# Reading the interface between a minibinder and a lipoprotein

The starting design is a helical minibinder of 75 residues. It meets its target, a lipoprotein, mainly through its third helix, the long loop that follows and the beginning of its fourth helix. Every structure and every verdict on binding here is computed, not measured.

Target sequence: MAAALAACSTTPPTPPAPPAPPSQAAVDTLARVRDSYQAGAYGEVIRTVATSDALATAPVDMRVESLKLQAFSYCVTGYRVLCEDDFKRILALEPAFDLGPAEIGHPQWGPAFQHAKAAQGG

Starting binder: MTAAELIERLERTFDPDSEEALIDALRAGSISEFADVLLKNGFDLDGDEYSIDPETVEELFDAAKDYLAEELEAA

Computed backbone of the complex, before any changes:
Amino acid sequence: MAAALAACSTTPPTPPAPPAPPSQAAVDTLARVRDSYQAGAYGEVIRTVATSDALATAPVDMRVESLKLQAFSYCVTGYRVLCEDDFKRILALEPAFDLGPAEIGHPQWGPAFQHAKAAQGG
Amino acid sequence: MTAAELIERLERTFDPDSEEALIDALRAGSISEFADVLLKNGFDLDGDEYSIDPETVEELFDAAKDYLAEELEAA
């Protein structure tokens, strides 16, 4: 009985709304972004997020995290308008996004996030 | 270098995909999308002495929007 009406990699039962699997390049690149951020290499974070096609086509949760780390890096390095705009981009992708309790009160980026949220509601 | 000279260089050195991305960023009014295009094309924005400083990025973004508006009207 018809081995395969759907011959791509998707013959199994379909769980509810599975996300597209991320590429290995996207997984590896996001790991590099996290490592760069933890090392204080904020320029590397900014450049890697901006230039990675793999991250640009990654699932939404990975894109949101990469933009968040880029926003943090922009704010810490003095590019506050760019930081705020990255938060606006996050909120366009995921309107319910919120910074965690350890993040939201941070003086470097907390105000920029609040401004971006205000623009969202506005 | 003036903003007009930078914009002309960006138009001349960008491949068609980068030019489309630049136009999309300007139409969206997104300075960070504009900055992504700059970073893809070899500019730096990491807050050191070799980077385009924050005020200059904002001036370039505004100038690029004005330049795009003039180009579209002239066409």
């Amino acid at each position: 009985m018809a081995a395969a009406l759907a011959a791509c990699s998707t013959t199994p039962p379909t769980p509810p709304a599975p996300p597209a699997p991320p590429s290995q390049a996207a997984v590896d690149t996001l790991a590099r972004v996290r490592d760069s951020y933890q090392a204080g290499a904020y320029g590397e974070v900014i450049r890697t997020v901006a230039t990675s096609d793999a991250l640009a086509t990654a699932p939404v949760d990975m894109r949101v995290e990469s933009l968040k780390l880029q926003a943090f890096s922009y704010c810490v390095t003095g590019y506050r308008v760019l930081c705020e705009d990255d938060f606006k981009r996050i909120l366009a992708l995921e309107p319910a996004f919120d910074l965690g309790p350890a993040e939201i009160g941070h003086p470097q980026w907390g105000p920029a996030f609040q401004h971006a949220k205000a623009a969202q509601g506005g | 270098m003036t903003a007009a000279e930078l914009i002309e260089r960006l138009e001349r050195t960008f491949d068609p995909d980068s030019e489309e991305a630049l136009i999309d960023a300007l139409r969206a009014g997104s300075i960070s999308e504009f900055a992504d295009v700059l970073l893809k094309n070899g500019f730096d924005l990491d807050g050191d002495e070799y980077s385009i400083d924050p005020e200059t990025v904002e001036e370039l973004f505004d100038a690029a929007k004005d330049y795009l508006a003039e180009e579209l009207e002239a066409a």

On the polar side of the interface, binder Ser32 hydrogen-bonds to target Asp85, Asp86 and Arg89, while binder Asp36 forms a salt bridge with that arginine. On the greasier side, binder Ile31, Ala35, Leu45, Pro54 and Val57 cover a patch formed by target Tyr79, Val81 and Leu82.

Each variant is built from the best design so far, called the parent, and compared with it.

## Helix 3 and the long loop

Would a variant with p.Asp36Ala and p.Leu45Met be preferred over the starting design?

Result: No, neither design is predicted to bind better. Binder Ala36 still touches target Ala50 but gives up the salt bridge to target Arg89. Binder Met45 keeps leucine's contact with target Tyr79 and also reaches target Tyr74. Either the bridge is dispensable or the extra packing offsets its loss. The parent stays.

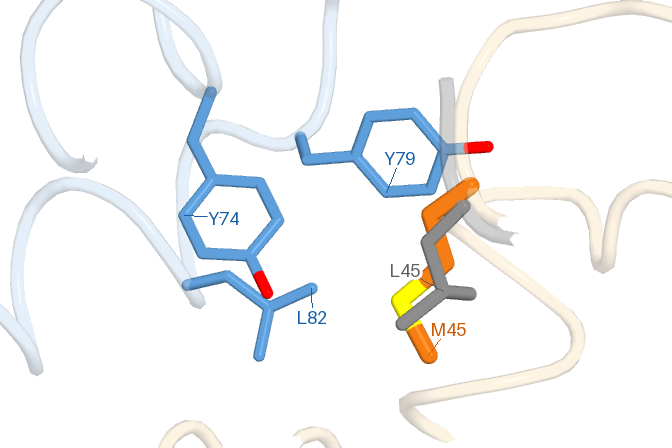
Binder p.Leu45Met beside target Tyr74, Tyr79 and Leu82, with the old side chain gray, the new one orange and target residues blue. Only one of the repeated predictions is pictured each time, with dashes for its possible hydrogen bonds; the text counts only contacts that most of the models share.

Would you expect p.Ile31Pro, p.Asp46Gly and p.Leu68Tyr to help the binder engage?

Result: Yes, they are predicted to help, and this variant becomes the parent. At the start of helix 3, where proline is often comfortable, binder Pro31 still rests on target Val81 and Asp85, though it loses target Leu82 and a backbone hydrogen bond. Binder Gly46 drops a contact with target Gly43, and binder Tyr68 lies off the interface. Elsewhere, binder Ser32 and Pro54 pick up target Leu82 and Gly78, respectively. These mixed changes single out no one mutation.

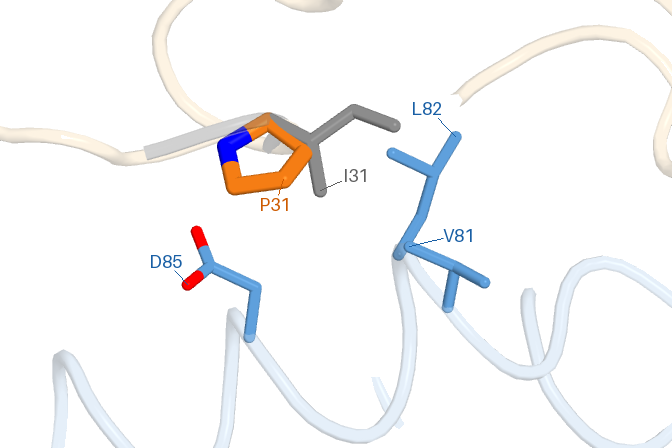
Binder p.Ile31Pro with target Val81, Leu82 and Asp85.

Do p.Phe14Leu, p.Asp44Glu and p.Pro54Ala together favor or disfavor binding?

Result: They do neither in the prediction, and are not kept. Binder Glu44 only grazes target Arg47, where aspartate makes a salt bridge. Binder Ala54 holds target Tyr79 but lets go of target Gly78, and binder residue 14 makes no lasting contact. These losses appear tolerable.

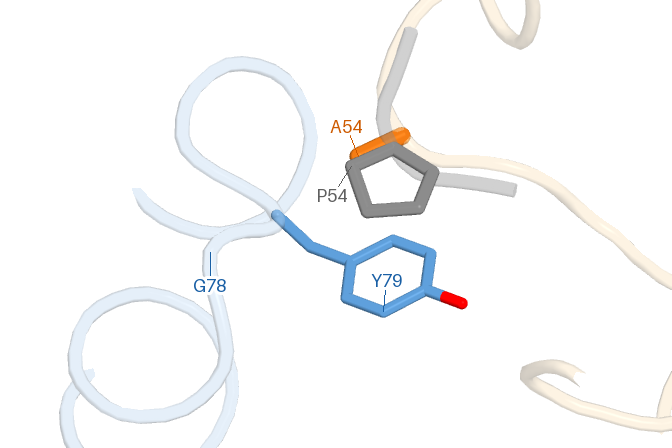
Binder p.Pro54Ala with target Gly78 and Tyr79.

Would p.Ser32Asn with p.Glu58Lys be preferred over the parent?

Result: No, the parent is predicted to bind far better. Binder Asn32 lacks serine's side-chain hydrogen bond to target Asp85, and neighboring binder Glu33 loses its salt bridge to target Arg89. On helix 4, binder Lys58 leaves target Val81. Asparagine may fit poorly in a tight polar site, but the charge reversal could also contribute.

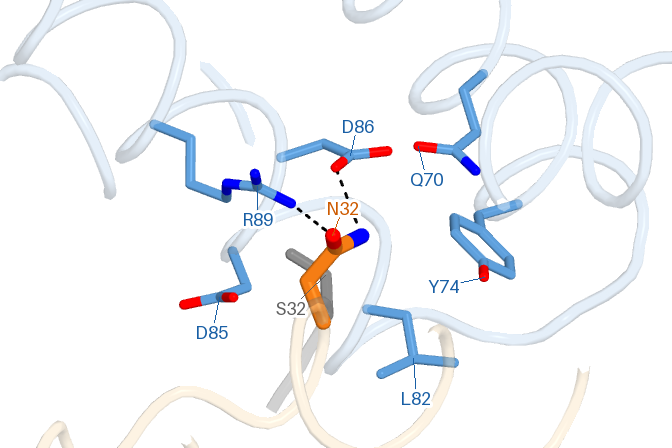
Binder p.Ser32Asn among target residues including Asp85, Asp86 and Arg89.

Should p.Glu33Ala and p.Leu39Ile help engagement?

Result: No, predicted engagement seems unaffected, so the parent stays. Binder Ala33 cannot make glutamate's salt bridge to target Arg89. Further along helix 3, binder Ile39 remains on target Ala50 and adds target Arg47. Again, a design gives up one bridge to target Arg89 at no apparent net cost.

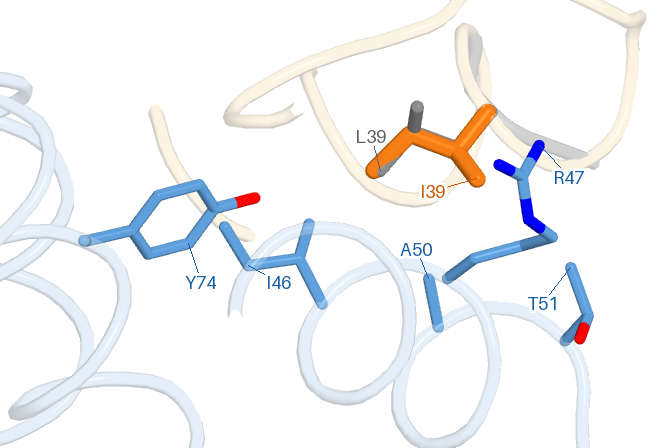
Binder p.Leu39Ile near target Ile46, Arg47, Ala50, Thr51 and Tyr74.

Does p.Ala4Glu with the reversion p.Pro31Ile favor or disfavor binding?

Result: It is predicted to do neither, and the parent keeps its proline. Binder Ile31 regains target Leu82 and the backbone hydrogen bond to target Asp85, while binder Ser32 and Ala35 lose touch with that leucine. Binder residue 4 is outside the interface. This even trade suggests that proline alone does not explain the earlier gain.

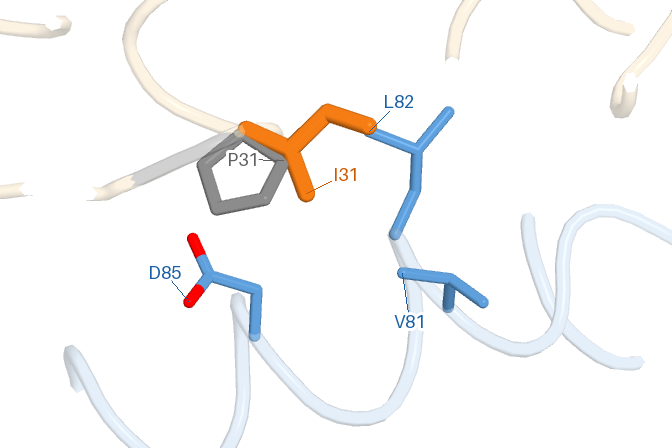
Binder p.Pro31Ile with target Val81, Leu82 and Asp85.

## Around target Tyr79

Would a variant carrying p.Asp24Arg and p.Asp53Gln be preferred?

Result: Yes, it is predicted to bind better and becomes the parent. The contacts do not explain why. Binder residue 24, in helix 2, has no stable contact before or after, and binder residue 53, in the loop, only brushes target Tyr79. Removing two negative charges from a very acidic binder might ease its approach to target Asp85 and Asp86.

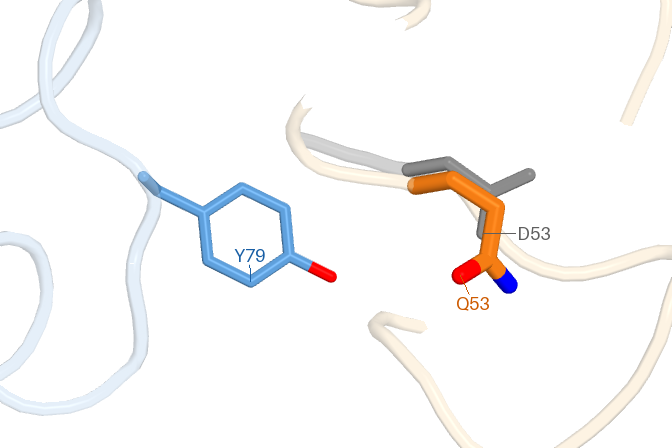
Binder p.Asp53Gln beside target Tyr79.

Would you expect p.Asp17Glu, p.Gln53Ala and p.Pro54Ala to help?

Result: No, they are expected to hinder engagement and are dropped. Binder residue 17 is off the interface, and binder Ala53 skims target Tyr79 much as glutamine does. The visible loss is the contact between binder Pro54 and target Gly78, but an earlier variant tolerates that, so it is unlikely to be the whole story.

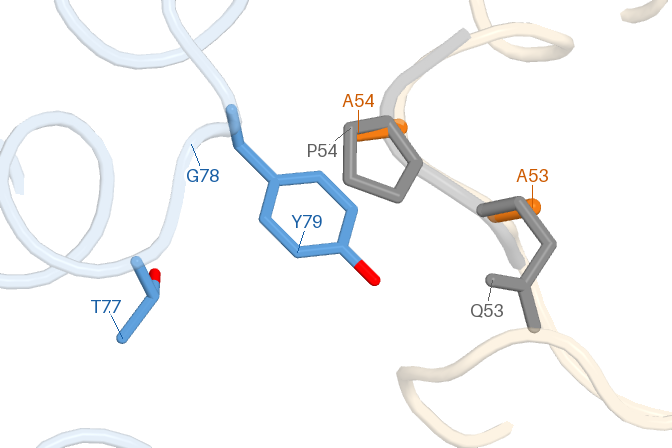
Binder p.Gln53Ala and p.Pro54Ala with target Thr77, Gly78 and Tyr79.

Do p.Asp36Pro and p.Leu45Val favor or disfavor binding?

Result: They strongly disfavor predicted binding, and the parent stands. Binder Pro36 loses both a hydrogen bond to target Gln70 and the bridge to target Arg89. The shorter binder Val45 keeps target Tyr79 but misses target Ile46, and a backbone hydrogen bond that the parent's Gly46 now makes to the tyrosine disappears. Since a variant with alanine at binder position 36 holds up, proline may be distorting the middle of helix 3, although the loop could share the blame.

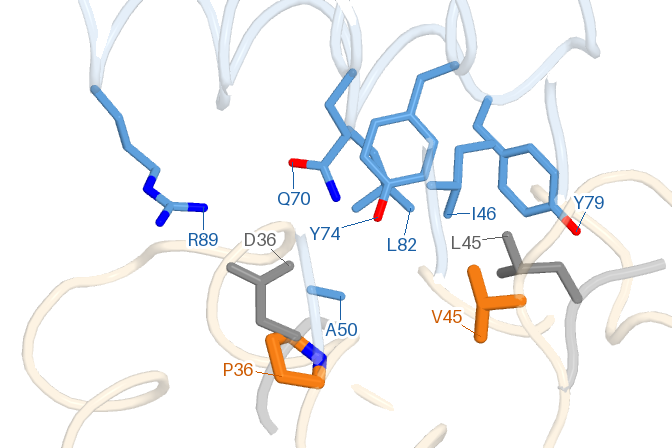
Binder p.Asp36Pro and p.Leu45Val with target residues including Ile46, Gln70, Tyr79 and Arg89.

Would p.Gln53Ala and p.Pro54Ala on their own be preferred over the parent?

Result: No, the parent has the better predicted binding. Binder Ala54 again keeps target Tyr79 and loses target Gly78, while binder Ala53 hardly meets the target. The pair is therefore enough to cause a setback without p.Asp17Glu, perhaps by loosening the junction between the loop and helix 4.

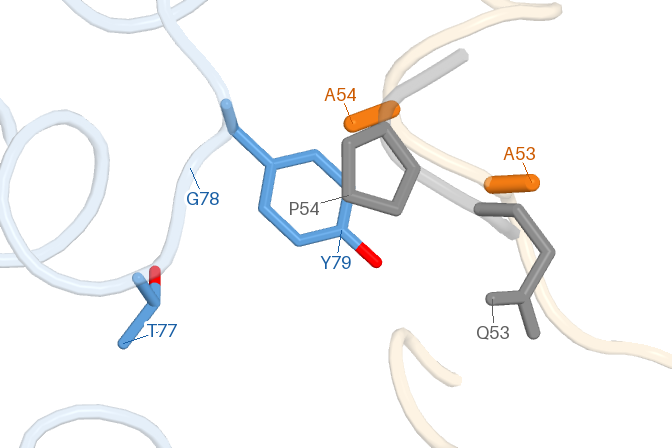
Target Thr77, Gly78 and Tyr79 beside binder p.Gln53Ala and p.Pro54Ala.

Should p.Asp44Arg and p.Leu45Gln help the loop engage?

Result: No, they are predicted to hinder it and are not carried forward. Binder Arg44 puts a positive charge beside target Arg47, replacing a salt bridge with likely repulsion. Polar Gln45 on the binder abandons leucine's packing against target Ile46 and Tyr79. Both changes are plausible causes, and this variant cannot separate them.

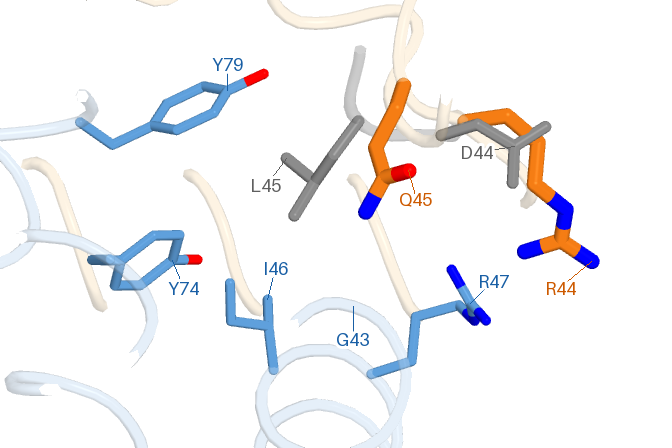
Binder p.Asp44Arg and p.Leu45Gln with target Gly43, Ile46, Arg47, Tyr74 and Tyr79.

Does combining p.Ala4Glu, p.Gln53Ala and p.Pro54Ala favor or disfavor binding?

Result: It disfavors computed binding, so the parent remains. Binder Glu4, in helix 1, finds no partner on the target and does not rescue the two alanines. As before, binder Ala53 is marginal to the interface and binder Ala54 falls short of target Gly78.

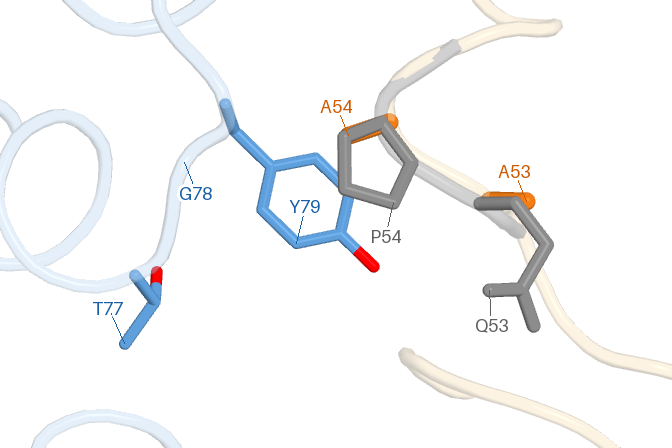
Binder p.Gln53Ala and p.Pro54Ala near target Thr77, Gly78 and Tyr79.

## The face bearing target Leu82 and Arg89

Would a variant with p.Ser30Phe, p.Pro31Ala and p.Leu45Arg be preferred?

Result: No, the parent is predicted to bind far better. Binder Phe30 trades a hydrogen bond to target Asp85 for packing against target Lys88 and Arg89. Binder Ala31 loses proline's packing but gains a backbone bond to target Asp85, while binder Ser32 loses both of its bonds to that aspartate. In the loop, binder Arg45 releases target Ile46 and Tyr79. Disturbing the polar and hydrophobic regions at once may explain the size of the drop.

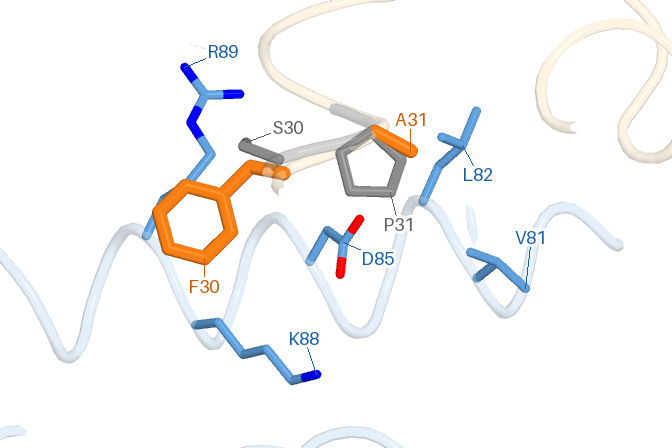
Binder p.Ser30Phe and p.Pro31Ala with target Val81, Leu82, Asp85, Lys88 and Arg89.

Would you expect p.Asp36Trp and p.Val57Leu to help?

Result: No, modelled engagement is worse, and neither is kept. Binder Trp36 spreads across target Val49, Ala50, Leu67, Gln70 and Arg89, but cannot make aspartate's salt bridge. The bridges from binder Glu33 to target Arg89 and from binder Lys40 to target Asp53 also vanish, and binder Leu57 loses target Val81. The added bulk may shift how the binder sits, so touching more residues need not mean a better fit.

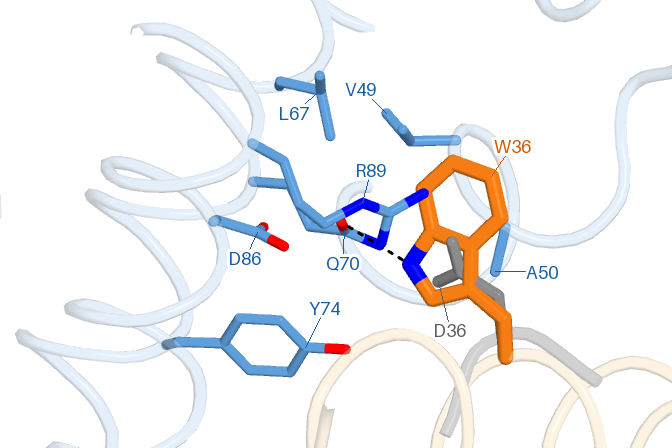
Binder p.Asp36Trp with target residues including Val49, Ala50, Leu67, Gln70 and Arg89.

Do p.Glu33Ala and p.Pro54Ala favor or disfavor binding?

Result: They are predicted to do neither, leaving the parent in place. Binder Ala33 loses the bridge to target Arg89, and binder Ala54 loses target Gly78. With binder Gln53 present, removing the proline seems tolerable. That points to p.Gln53Ala, alone or together with p.Pro54Ala, as the trouble in variants carrying both.

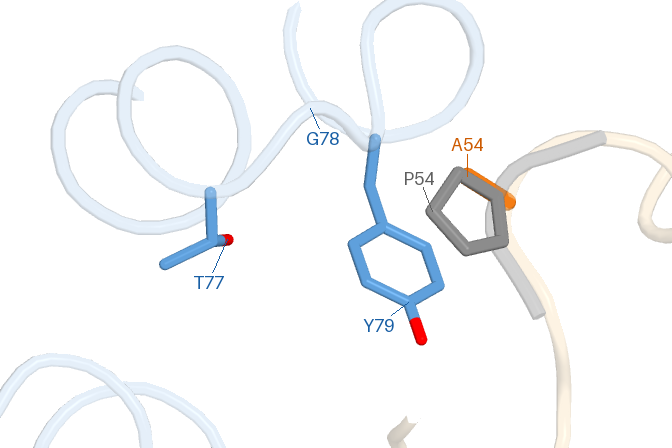
Binder p.Pro54Ala with target Thr77, Gly78 and Tyr79.

Would p.Ala35Arg, p.Ile52Val and p.Gln53Phe be preferred over the parent?

Result: No, the parent's predicted binding is far better. Binder Ala35 rests on target Leu82, whereas arginine reaches over to hydrogen-bond with target Tyr74. Binder Val52 keeps its backbone bond to target Tyr79, which binder Phe53 only skims. Salt bridges from binder Glu33 and Asp44 are also lost, hinting that a long, charged side chain in alanine's place unsettles the wider interface, though it is not tested alone.

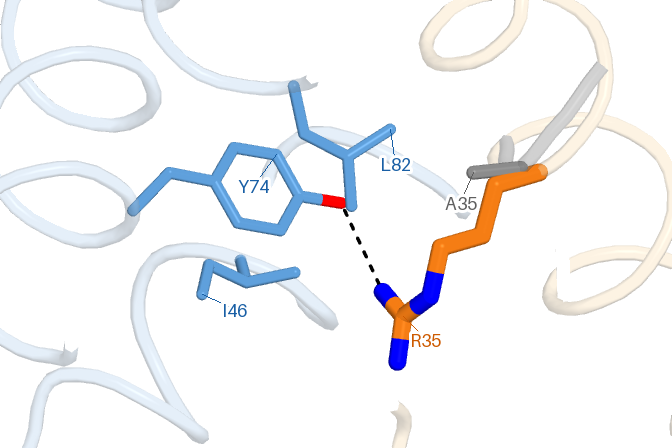
Binder p.Ala35Arg with target Ile46, Tyr74 and Leu82.

Should p.Glu33Arg and p.Val57Asn help the binder engage?

Result: No, they are predicted to hinder it severely. Binder Arg33 faces target Arg89 with a like charge in place of a salt bridge. Binder Asn57 retains target Leu82 but loses valine's contacts with target Tyr79 and Val81. Since variants with binder Ala33 manage without the bridge, the likelier causes are repulsion, a polar group on the hydrophobic patch, or both.

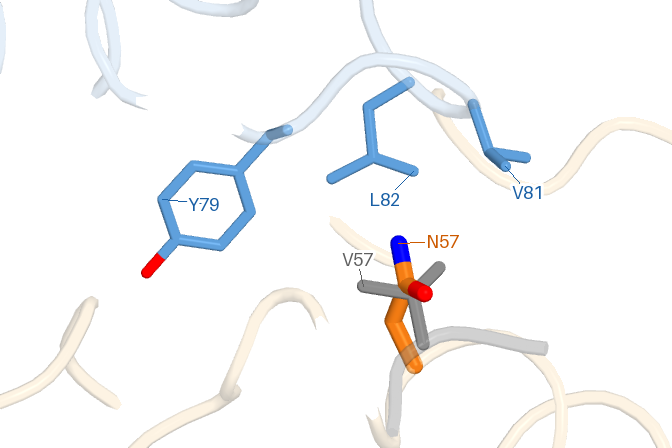
Binder p.Val57Asn with target Tyr79, Val81 and Leu82.

## The whole interface

The best design carries p.Asp24Arg, p.Ile31Pro, p.Asp46Gly, p.Asp53Gln and p.Leu68Tyr. It is predicted to bind far better than the starting design, and its interface is modelled with confidence.

Final binder: MTAAELIERLERTFDPDSEEALIRALRAGSPSEFADVLLKNGFDLGGDEYSIQPETVEELFDAAKDYYAEELEAA

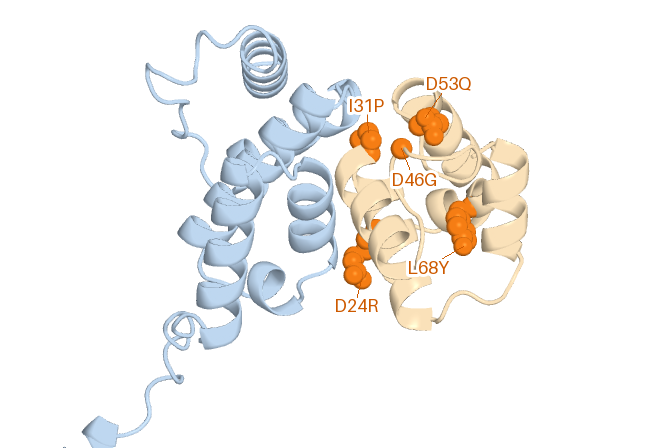
The final complex, with the target pale blue, the binder pale orange and side chains that differ from the start shown as orange spheres.

The predictions favor a binder that serves both sides of this site. Small hydrogen-bonding side chains, binder Ser30 and Ser32, suit the polar cluster around target Asp85. The hydrophobic patch around target Tyr79, Val81 and Leu82 appears to prefer alanine at binder position 35, leucine or perhaps methionine at 45, and valine at 57, with the loop backbone hydrogen-bonded to the tyrosine.

Acidic side chains at binder positions 33, 36 and 44 complement target Arg89 and Arg47, although individual bridges seem expendable. Binder position 31 accepts proline or isoleucine, and binder Gln53 and Pro54 are best not both replaced by alanine.

Because the mutations come in groups, the warnings are inferences. The predictions disfavor designs that put arginine opposite the target's arginines, proline in the middle of helix 3, polar side chains at binder positions 45 and 57, or extra bulk at binder positions 30, 32, 35 and 36.